# A minibinder for a LysR substrate-binding domain

A lone phenylalanine stands out in this site, next to a helix with small hydrophobic and acidic side chains and loops bearing several arginines. The target is a LysR substrate-binding domain-containing protein from Pseudomonadota, and the binder is a 66-residue pair of helices.

Target sequence: MAVGPPLRVAVVAAPGYLSDHTTPMEPADLTAHRCVAYRNAHGDLSSWSFKRDSRAVTVTPGRGPMLNDGDLLVAAALEGFGILYILEDLVAAPIADGRLTRLLEPWCEPFAGYHLYYPDRRGTTAFELFKETLRASRAV

Starting binder: HELFEEFKQEFKRLIREGLRKIREKRDSGKINEEELDQFLDILEEASDTFNDFEKEFERFLSELQQ

Predicted structure:
Amino acid sequence: MAVGPPLRVAVVAAPGYLSDHTTPMEPADLTAHRCVAYRNAHGDLSSWSFKRDSRAVTVTPGRGPMLNDGDLLVAAALEGFGILYILEDLVAAPIADGRLTRLLEPWCEPFAGYHLYYPDRRGTTAFELFKETLRASRAV
Amino acid sequence: HELFEEFKQEFKRLIREGLRKIREKRDSGKINEEELDQFLDILEEASDTFNDFEKEFERFLSELQQ
């Protein structure tokens, strides 16, 4: 049972990416964008879930790099290869220093979940737990 | 294993360097979007291959140590 603070996702992109593309205003806009996506061990793309004021939306990310390591996902976003959907804590520093711009924030409502610290040594495992947590919250 | 963790960090450094080089080629106009996707696919496959190797290596070590 999650007893820590609520978790929140962040949708981010490098300013260089945004200078060449229309800024998305709704989750549906992401289908027209290059997206940096997590790929699980079976090769499946994760759907991206959003919720705003009781309206729930799930998006399949558009074509882009698919990686299975959180550090590498962030690296791809920093180089401007697409929009990234990831736990906010993993991109807090680049958001704060302007290397990544936060997008669609009203659609990234906090959710109850496990208390996750920065899982650098267990990047793939932690990312799988993140995915399972988001999948479980989608059922609501 | 400390040695394997160092190898893993160096591999990730190389993937990050590859991402940066691909970005430089795109920014200079030397590759189009299709070529960009092809280079990114190569890095993606390399990352997947390394993860498979890591799993096999960890299983090997686990069997040696009990």
């Amino acid at each position: 049972m999650a007893v820590g603070p609520p978790l929140r996702v962040a949708v981010v992109a490098a300013p260089g990416y945004l200078s060449d593309h229309t800024t998305p205003m709704e989750p549906a806009d992401l289908t027209a964008h290059r997206c940096v996506a997590y790929r699980n061990a079976h090769g499946d793309l994760s759907s991206w879930s959003f919720k705003r004021d009781s309206r729930a939306v799930t998006v399949t990310p558009g074509r882009g790099p698919m990686l299975n390591d959180g550090d590498l996902l962030v690296a791809a976003a920093l180089e401007g290869f697409g929009i990234l959907y990831i736990l906010e804590d993993l991109v807090a520093a680049p958001i704060a220093d302007g290397r990544l711009t936060r997008l669609l924030e009203p659609w990234c409502e906090p959710f109850a979940g496990y208390h996750l610290y920065y899982p650098d040594r267990r990047g793939t495992t932690a990312f799988e737990l993140f995915k399972e947590t988001l999948r479980a919250s989608r059922a609501v | 294993h400390e040695l394997f963790e160092e190898f893993k960090q160096e591999f990730k450094r190389l993937i990050r360097e590859g991402l940066r080089k691909i970005r430089e080629k795109r920014d200079s106009g030397k590759i189009n979007e299709e070529e960009l996707d092809q280079f990114l696919d190569i890095l993606e496959e390399a990352s997947d291959t390394f993860n498979d190797f890591e799993k096999e290596f960890e299983r090997f070590l686990s069997e040696l140590q009990q």

Every structure here, and every gain, loss or tie, is computed rather than measured. Mutations are always in the binder, and each design is compared with the reference, the best design so far.

## Contacts with Asp69, Asn68 and Arg34 of the target

Lys12 forms salt bridges with target Asp69 and Asp71 and rests on Leu72, while Ser47 grazes Leu67, Asn68 and Leu72. How do Lys12His and Ser47Met together change binding?

Result: They severely erode predicted binding, and no reliable pose emerges. Losing lysine's charge may matter, but the two effects cannot be separated.

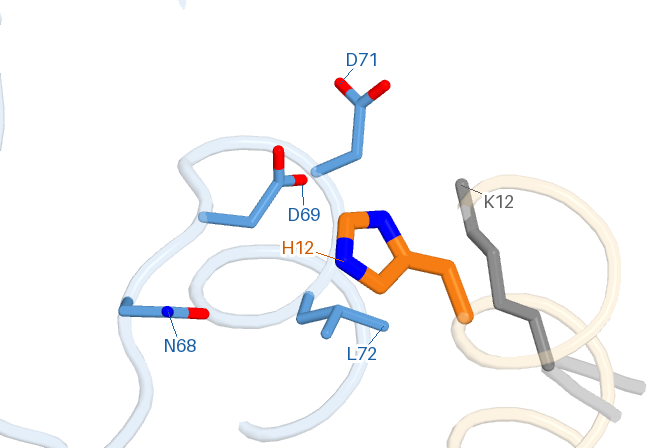
Lys12His near target Asn68, Asp69, Asp71 and Leu72, with the old side chain gray, the new one orange and target residues blue. These views use one predicted model apiece and draw its polar contacts as dashes; the discussion ignores those that don't recur across predictions.

Glu33 pairs with target Arg34. Does Glu33Leu improve affinity?

Result: No, predicted affinity is steady. Leucine makes no lasting contact, so the salt bridge seems dispensable.

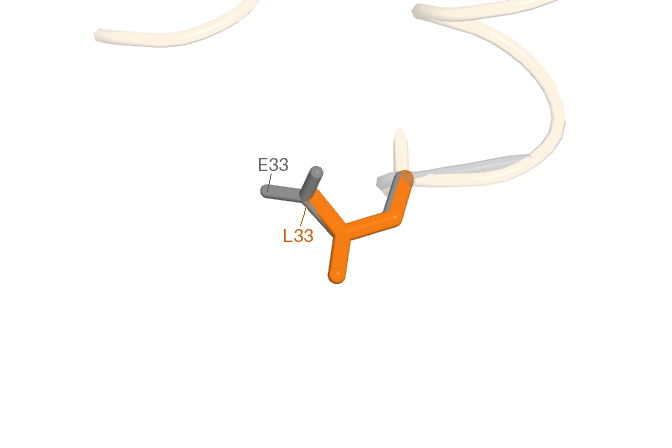
Glu33Leu, with the old binder laid onto the new pose and no target residue close enough to draw.

Are Lys12Leu and Glu33Lys, which replace the partners of target Asp69, Asp71 and Arg34, likely to be harmful?

Result: Yes, predicted binding falls, and the binder's placement is uncertain. Leucine cannot pair with the aspartates, and lysine may repel Arg34; either could be responsible.

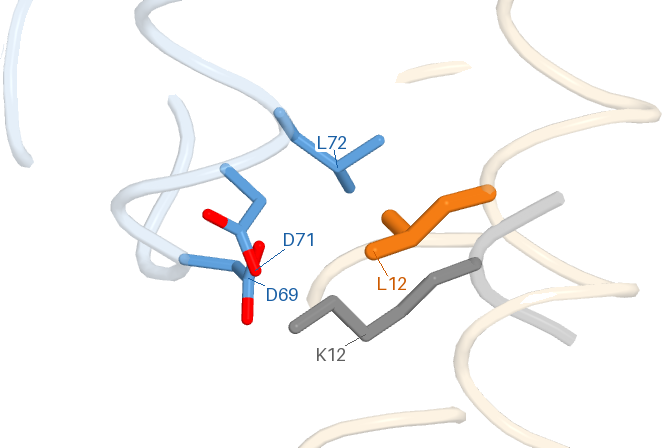
Lys12Leu beside target Asp69, Asp71 and Leu72.

## The far end of helix 2

Asp48 pairs with target Arg39 and hydrogen-bonds to Asn68, which Asn51 also touches. What do Asp48His and Asn51Gly do to binding?

Result: They boost predicted binding, and this design becomes the reference. His48 lies against Arg39 and Asn68 and hydrogen-bonds to the Met66 backbone, while Gly51 only brushes Asn68. Binder Glu33 also reaches target Arg63. The ring may suit this loop better than a carboxylate, though neither mutation is tested alone.

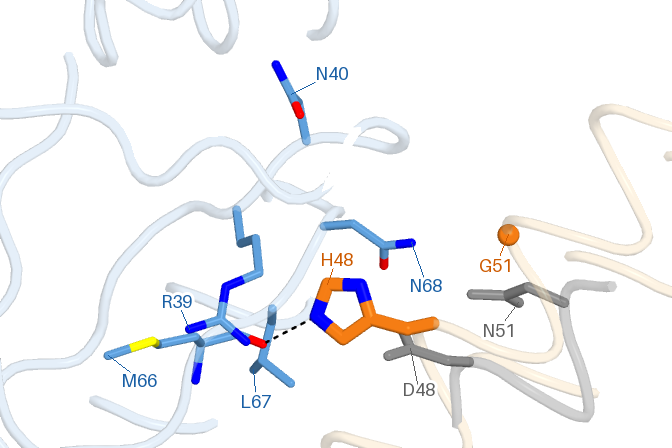
Asp48His and Asn51Gly with target Arg39, Asn40, Met66, Leu67 and Asn68.

Glu54 has no stable target contact. Would Glu54Arg raise affinity?

Result: No, predicted affinity drops. Arginine finds no partner either, and binder Ser47 loses a hydrogen bond to target Asn68. The contacts at position 54 do not explain the drop.

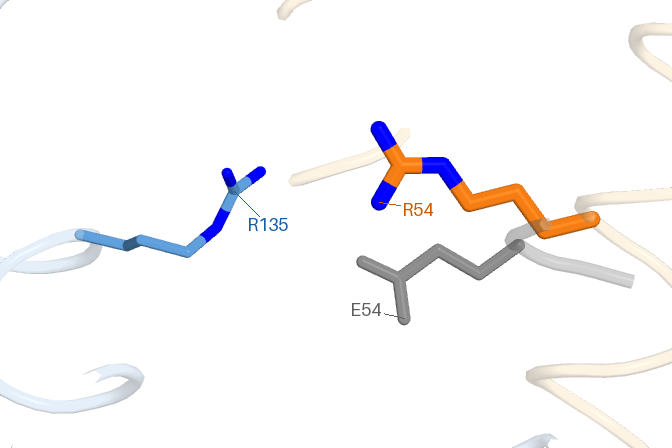
Glu54Arg and target Arg135.

Lys55, like Glu54, has no regular partner. Are Glu54Asp and Lys55Tyr likely to hurt binding?

Result: Yes, they are predicted to be harmful. Neither new residue engages the target. Binder His48 gains contact with target Leu67 and Lys12 stops packing against Asp71, leaving no clear cause.

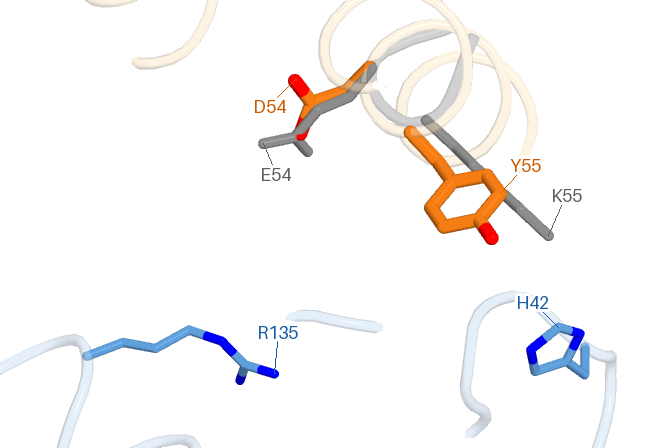
Glu54Asp and Lys55Tyr with target His42 and Arg135.

## The target's helix and the Met66 loop

Arg23 lies against target Phe81 and pairs with Glu79, while Ser47 hydrogen-bonds to Asn68 through both backbone and side chain. How do Arg23Asp and Ser47Ala affect binding?

Result: Predicted binding erodes sharply, with no dependable pose. Aspartate would face Glu79 with a like charge, and alanine lacks serine's hydroxyl, so both are plausible causes.

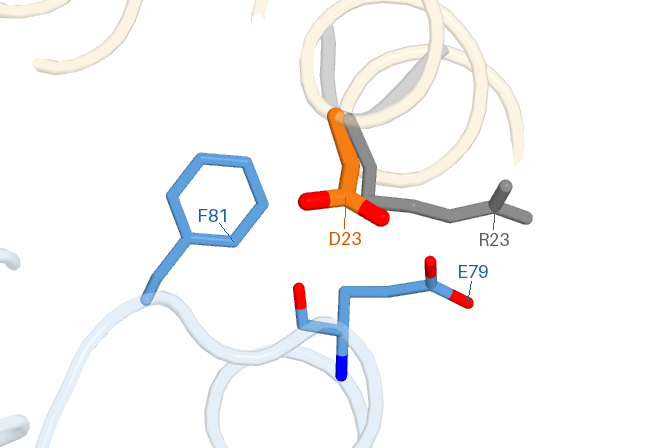
Arg23Asp beside target Glu79 and Phe81.

Lys12 bridges target Asp69 and Asp71, and Ser47 holds Asn68. Do Lys12Arg and Ser47Tyr improve affinity?

Result: No, computed affinity drops. Arg12 keeps only the Asp69 bridge. Tyr47 covers Leu67 and Leu72 and bonds to the Asn68 backbone, but binder Glu44 and Glu33 lose their bridges to target Arg39 and Arg63. The larger side chains may disturb the fit.

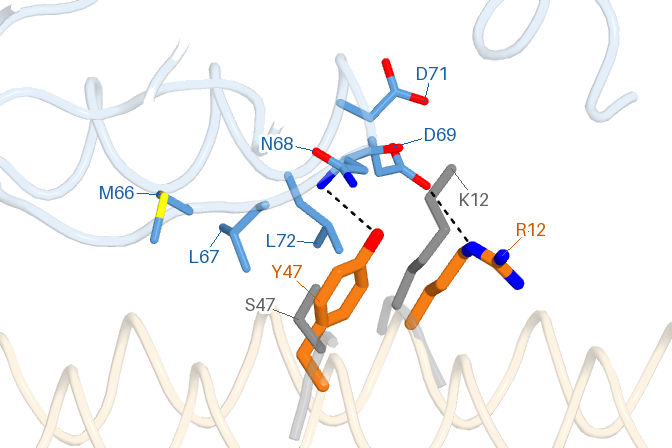
Ser47Tyr and Lys12Arg with target Met66, Leu67, Asn68, Asp69, Asp71 and Leu72.

Glu44 pairs with target Arg39, touches Met66 and hydrogen-bonds to its backbone. Is Glu44Ser likely to be harmful?

Result: No, it is predicted to help, and it joins the reference. Ser44 keeps both Met66 contacts and bonds to Arg39 through its own backbone, while binder Glu45 takes over the salt bridge. His48 gives up its bond to Met66, and helix 1 loses some packing. A small polar residue probably fits this loop more closely.

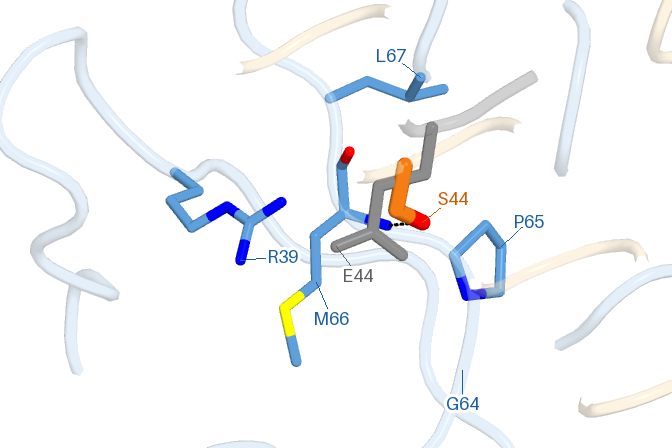
Glu44Ser with target Arg39, Gly64, Pro65, Met66 and Leu67.

## The charged rim and its neighbors

Asp37 pairs with target Arg34 and Arg63, and Glu54 now skims Arg135. What effect do Asp37Leu and Glu54Phe have?

Result: They leave predicted binding about as it is and are not kept. Leu37 rests against both arginines, while Phe54 has no steady partner. Binder Glu34 and Asp41 pair with target Arg63, perhaps compensating for the lost charge.

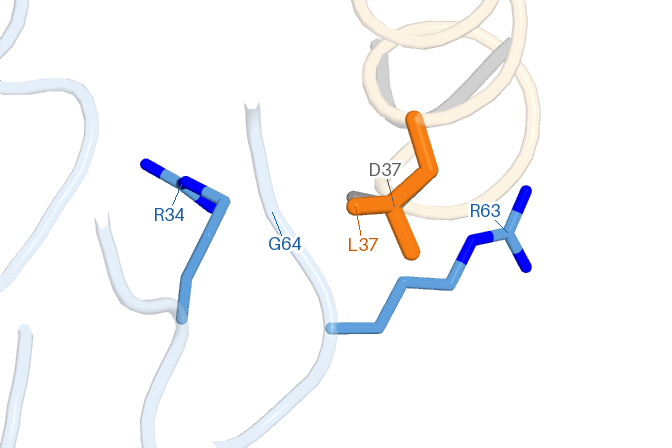
Asp37Leu with target Arg34, Arg63 and Gly64.

Arg23 contacts target Glu79 and Phe81, and Ser44 bonds to Arg39 and Met66. Can Arg23Asn with Ser44Phe improve affinity?

Result: No, predicted affinity plunges, and the model cannot place the binder reliably. Asparagine cannot form the salt bridge and phenylalanine may crowd the loop, but their shares are unknown.

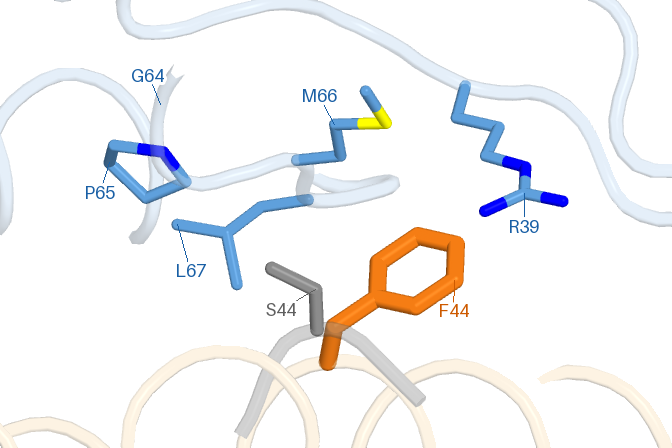
Ser44Phe with target Arg39, Gly64, Pro65, Met66 and Leu67.

Asn32, in the binder's connecting loop, makes no lasting target contact. Is Asn32Ser likely to do harm?

Result: No, it is predicted to be neutral. Serine also stays clear of the target, which probably explains the tie.

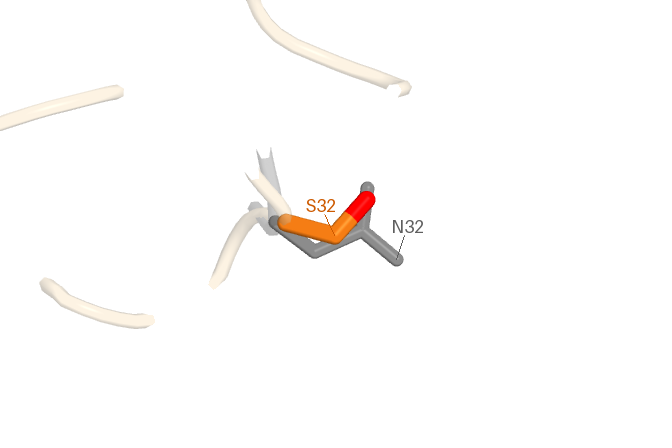
Asn32Ser, with no target residue near enough to draw.

Arg20 only grazes target Glu79. How does Arg20Glu change binding?

Result: Predicted binding is essentially unchanged. Glu20 brings a like charge near Glu79, but this marginal position seems to tolerate it.

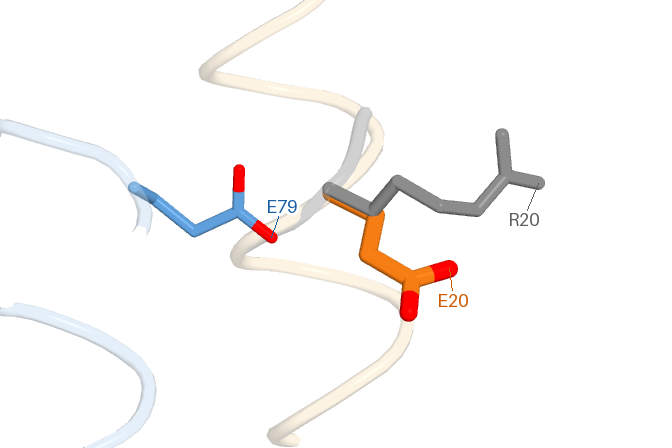
Arg20Glu and target Glu79.

Glu33 pairs with target Arg34, and Ser44 bonds to Arg39 and Met66. Do Glu33Pro and Ser44Gln raise affinity?

Result: No, modelled affinity drops. Pro33 has no steady contact, and Gln44 holds Met66 but loses Arg39. Since leucine is tolerated at 33, the lost salt bridge is an unlikely cause; glutamine's length or proline's rigidity may be to blame.

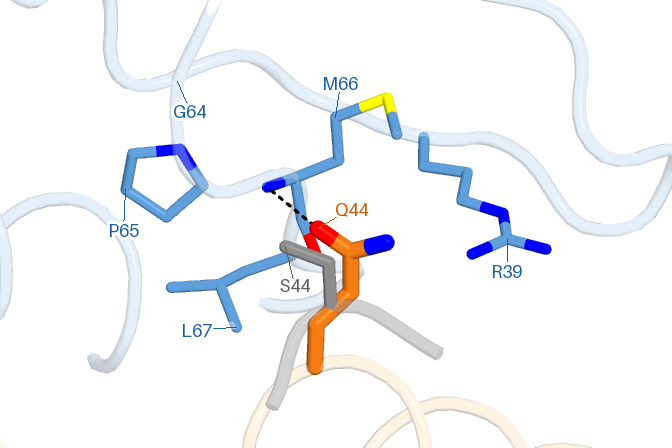
Ser44Gln with target Arg39, Gly64, Pro65, Met66 and Leu67.

## Along both binder helices

Ile15 rests on target Leu72, and Asp52 has no stable partner. Are Ile15Met and Asp52Lys likely to be harmful?

Result: No, they are predicted to be beneficial, and both enter the reference. Met15 still meets Leu72, and Lys52 brushes Ala41. Binder Ser47 gains contact with target Leu67 and further hydrogen bonds to Asn68. Flexible methionine may let the helices settle better, though the credit cannot be divided.

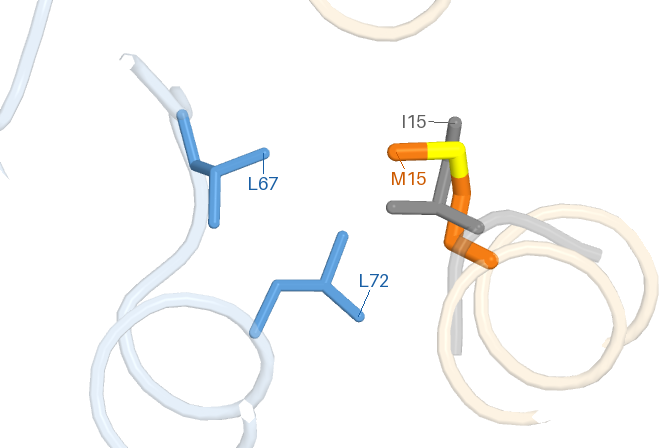
Ile15Met with target Leu67 and Leu72.

Ser44 bonds to target Arg39 and Met66, and Lys55 now hydrogen-bonds to His42. What do Ser44Lys and Lys55Pro do to binding?

Result: They greatly erode predicted binding. Lys44 still touches Met66 but loses both hydrogen bonds and puts a positive charge beside Arg39. Pro55 loses His42, and binder His48 leaves target Ala41. Repulsion and a proline-distorted helix could both contribute.

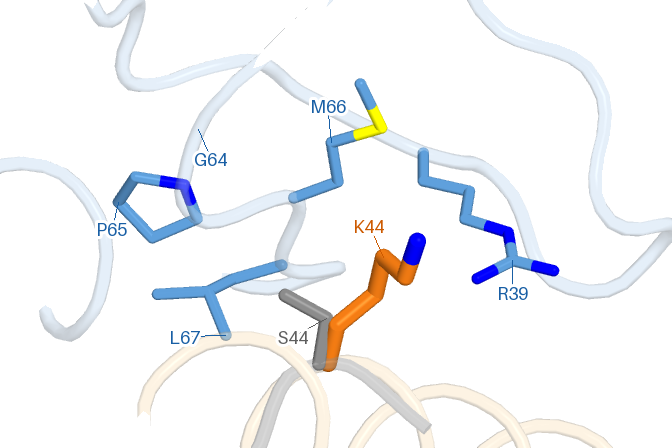
Ser44Lys with target Arg39, Gly64, Pro65, Met66 and Leu67.

Glu10 has no regular target contact, and Arg20 skims target Glu79. Do Glu10Ser and Arg20Glu improve affinity?

Result: No, predicted affinity holds steady, so the reference stays. Ser10 finds no partner and Glu20 again sits near Glu79, suggesting that both positions are peripheral.

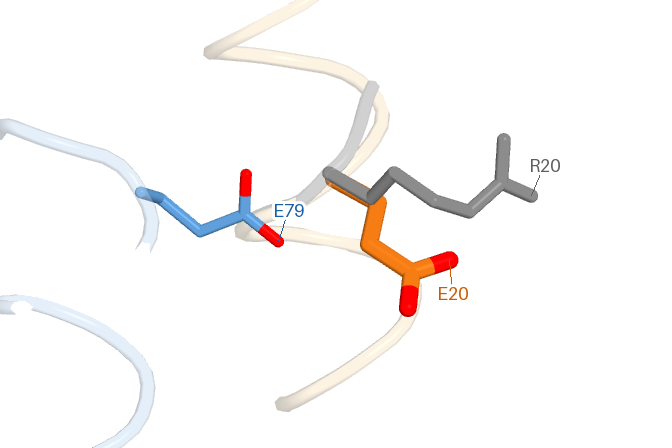
Arg20Glu beside target Glu79.

## The whole interface

The best design carries Ile15Met, Glu44Ser, Asp48His, Asn51Gly and Asp52Lys. It is predicted to bind far better than the starting design, and its interface is modelled with confidence.

Final binder: HELFEEFKQEFKRLMREGLRKIREKRDSGKINEEELDQFLDILSEASHTFGKFEKEFERFLSELQQ

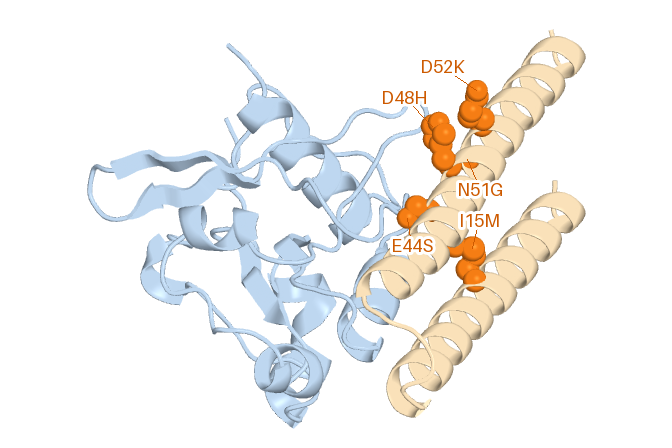
The final complex, with the target pale blue, the binder pale orange and side chains that differ from the start as orange spheres.

The predictions favor positive side chains facing the target's acids: Lys12 for Asp69 and Asp71, and Arg23 for Glu79. Every design replacing either fares worse, although each also carries a second mutation. Between and beside these pairs lies hydrophobic packing, with binder Met15 on target Leu72 and binder Leu19, Ile22, Leu36 and Leu40 around target Phe81. Those four are never varied, so their role is inferred from structure alone.

Along the target loop from Met66 to Asn68, the predictions favor small hydrogen-bonding residues, Ser44 and Ser47, with Glu45 and His48 meeting target Arg39. Glu44Ser is the only gain traced to a single mutation. Binder positions 10, 20, 32, 33 and 37 tolerate the particular swaps that left binding level, whereas arginine at 54 is unfavorable despite making no steady contact. The predictions argue for avoiding bulk at 44 and 47, positive charge at 44, loss of positive charge at 12 or 23 and, more tentatively, proline in helix 2.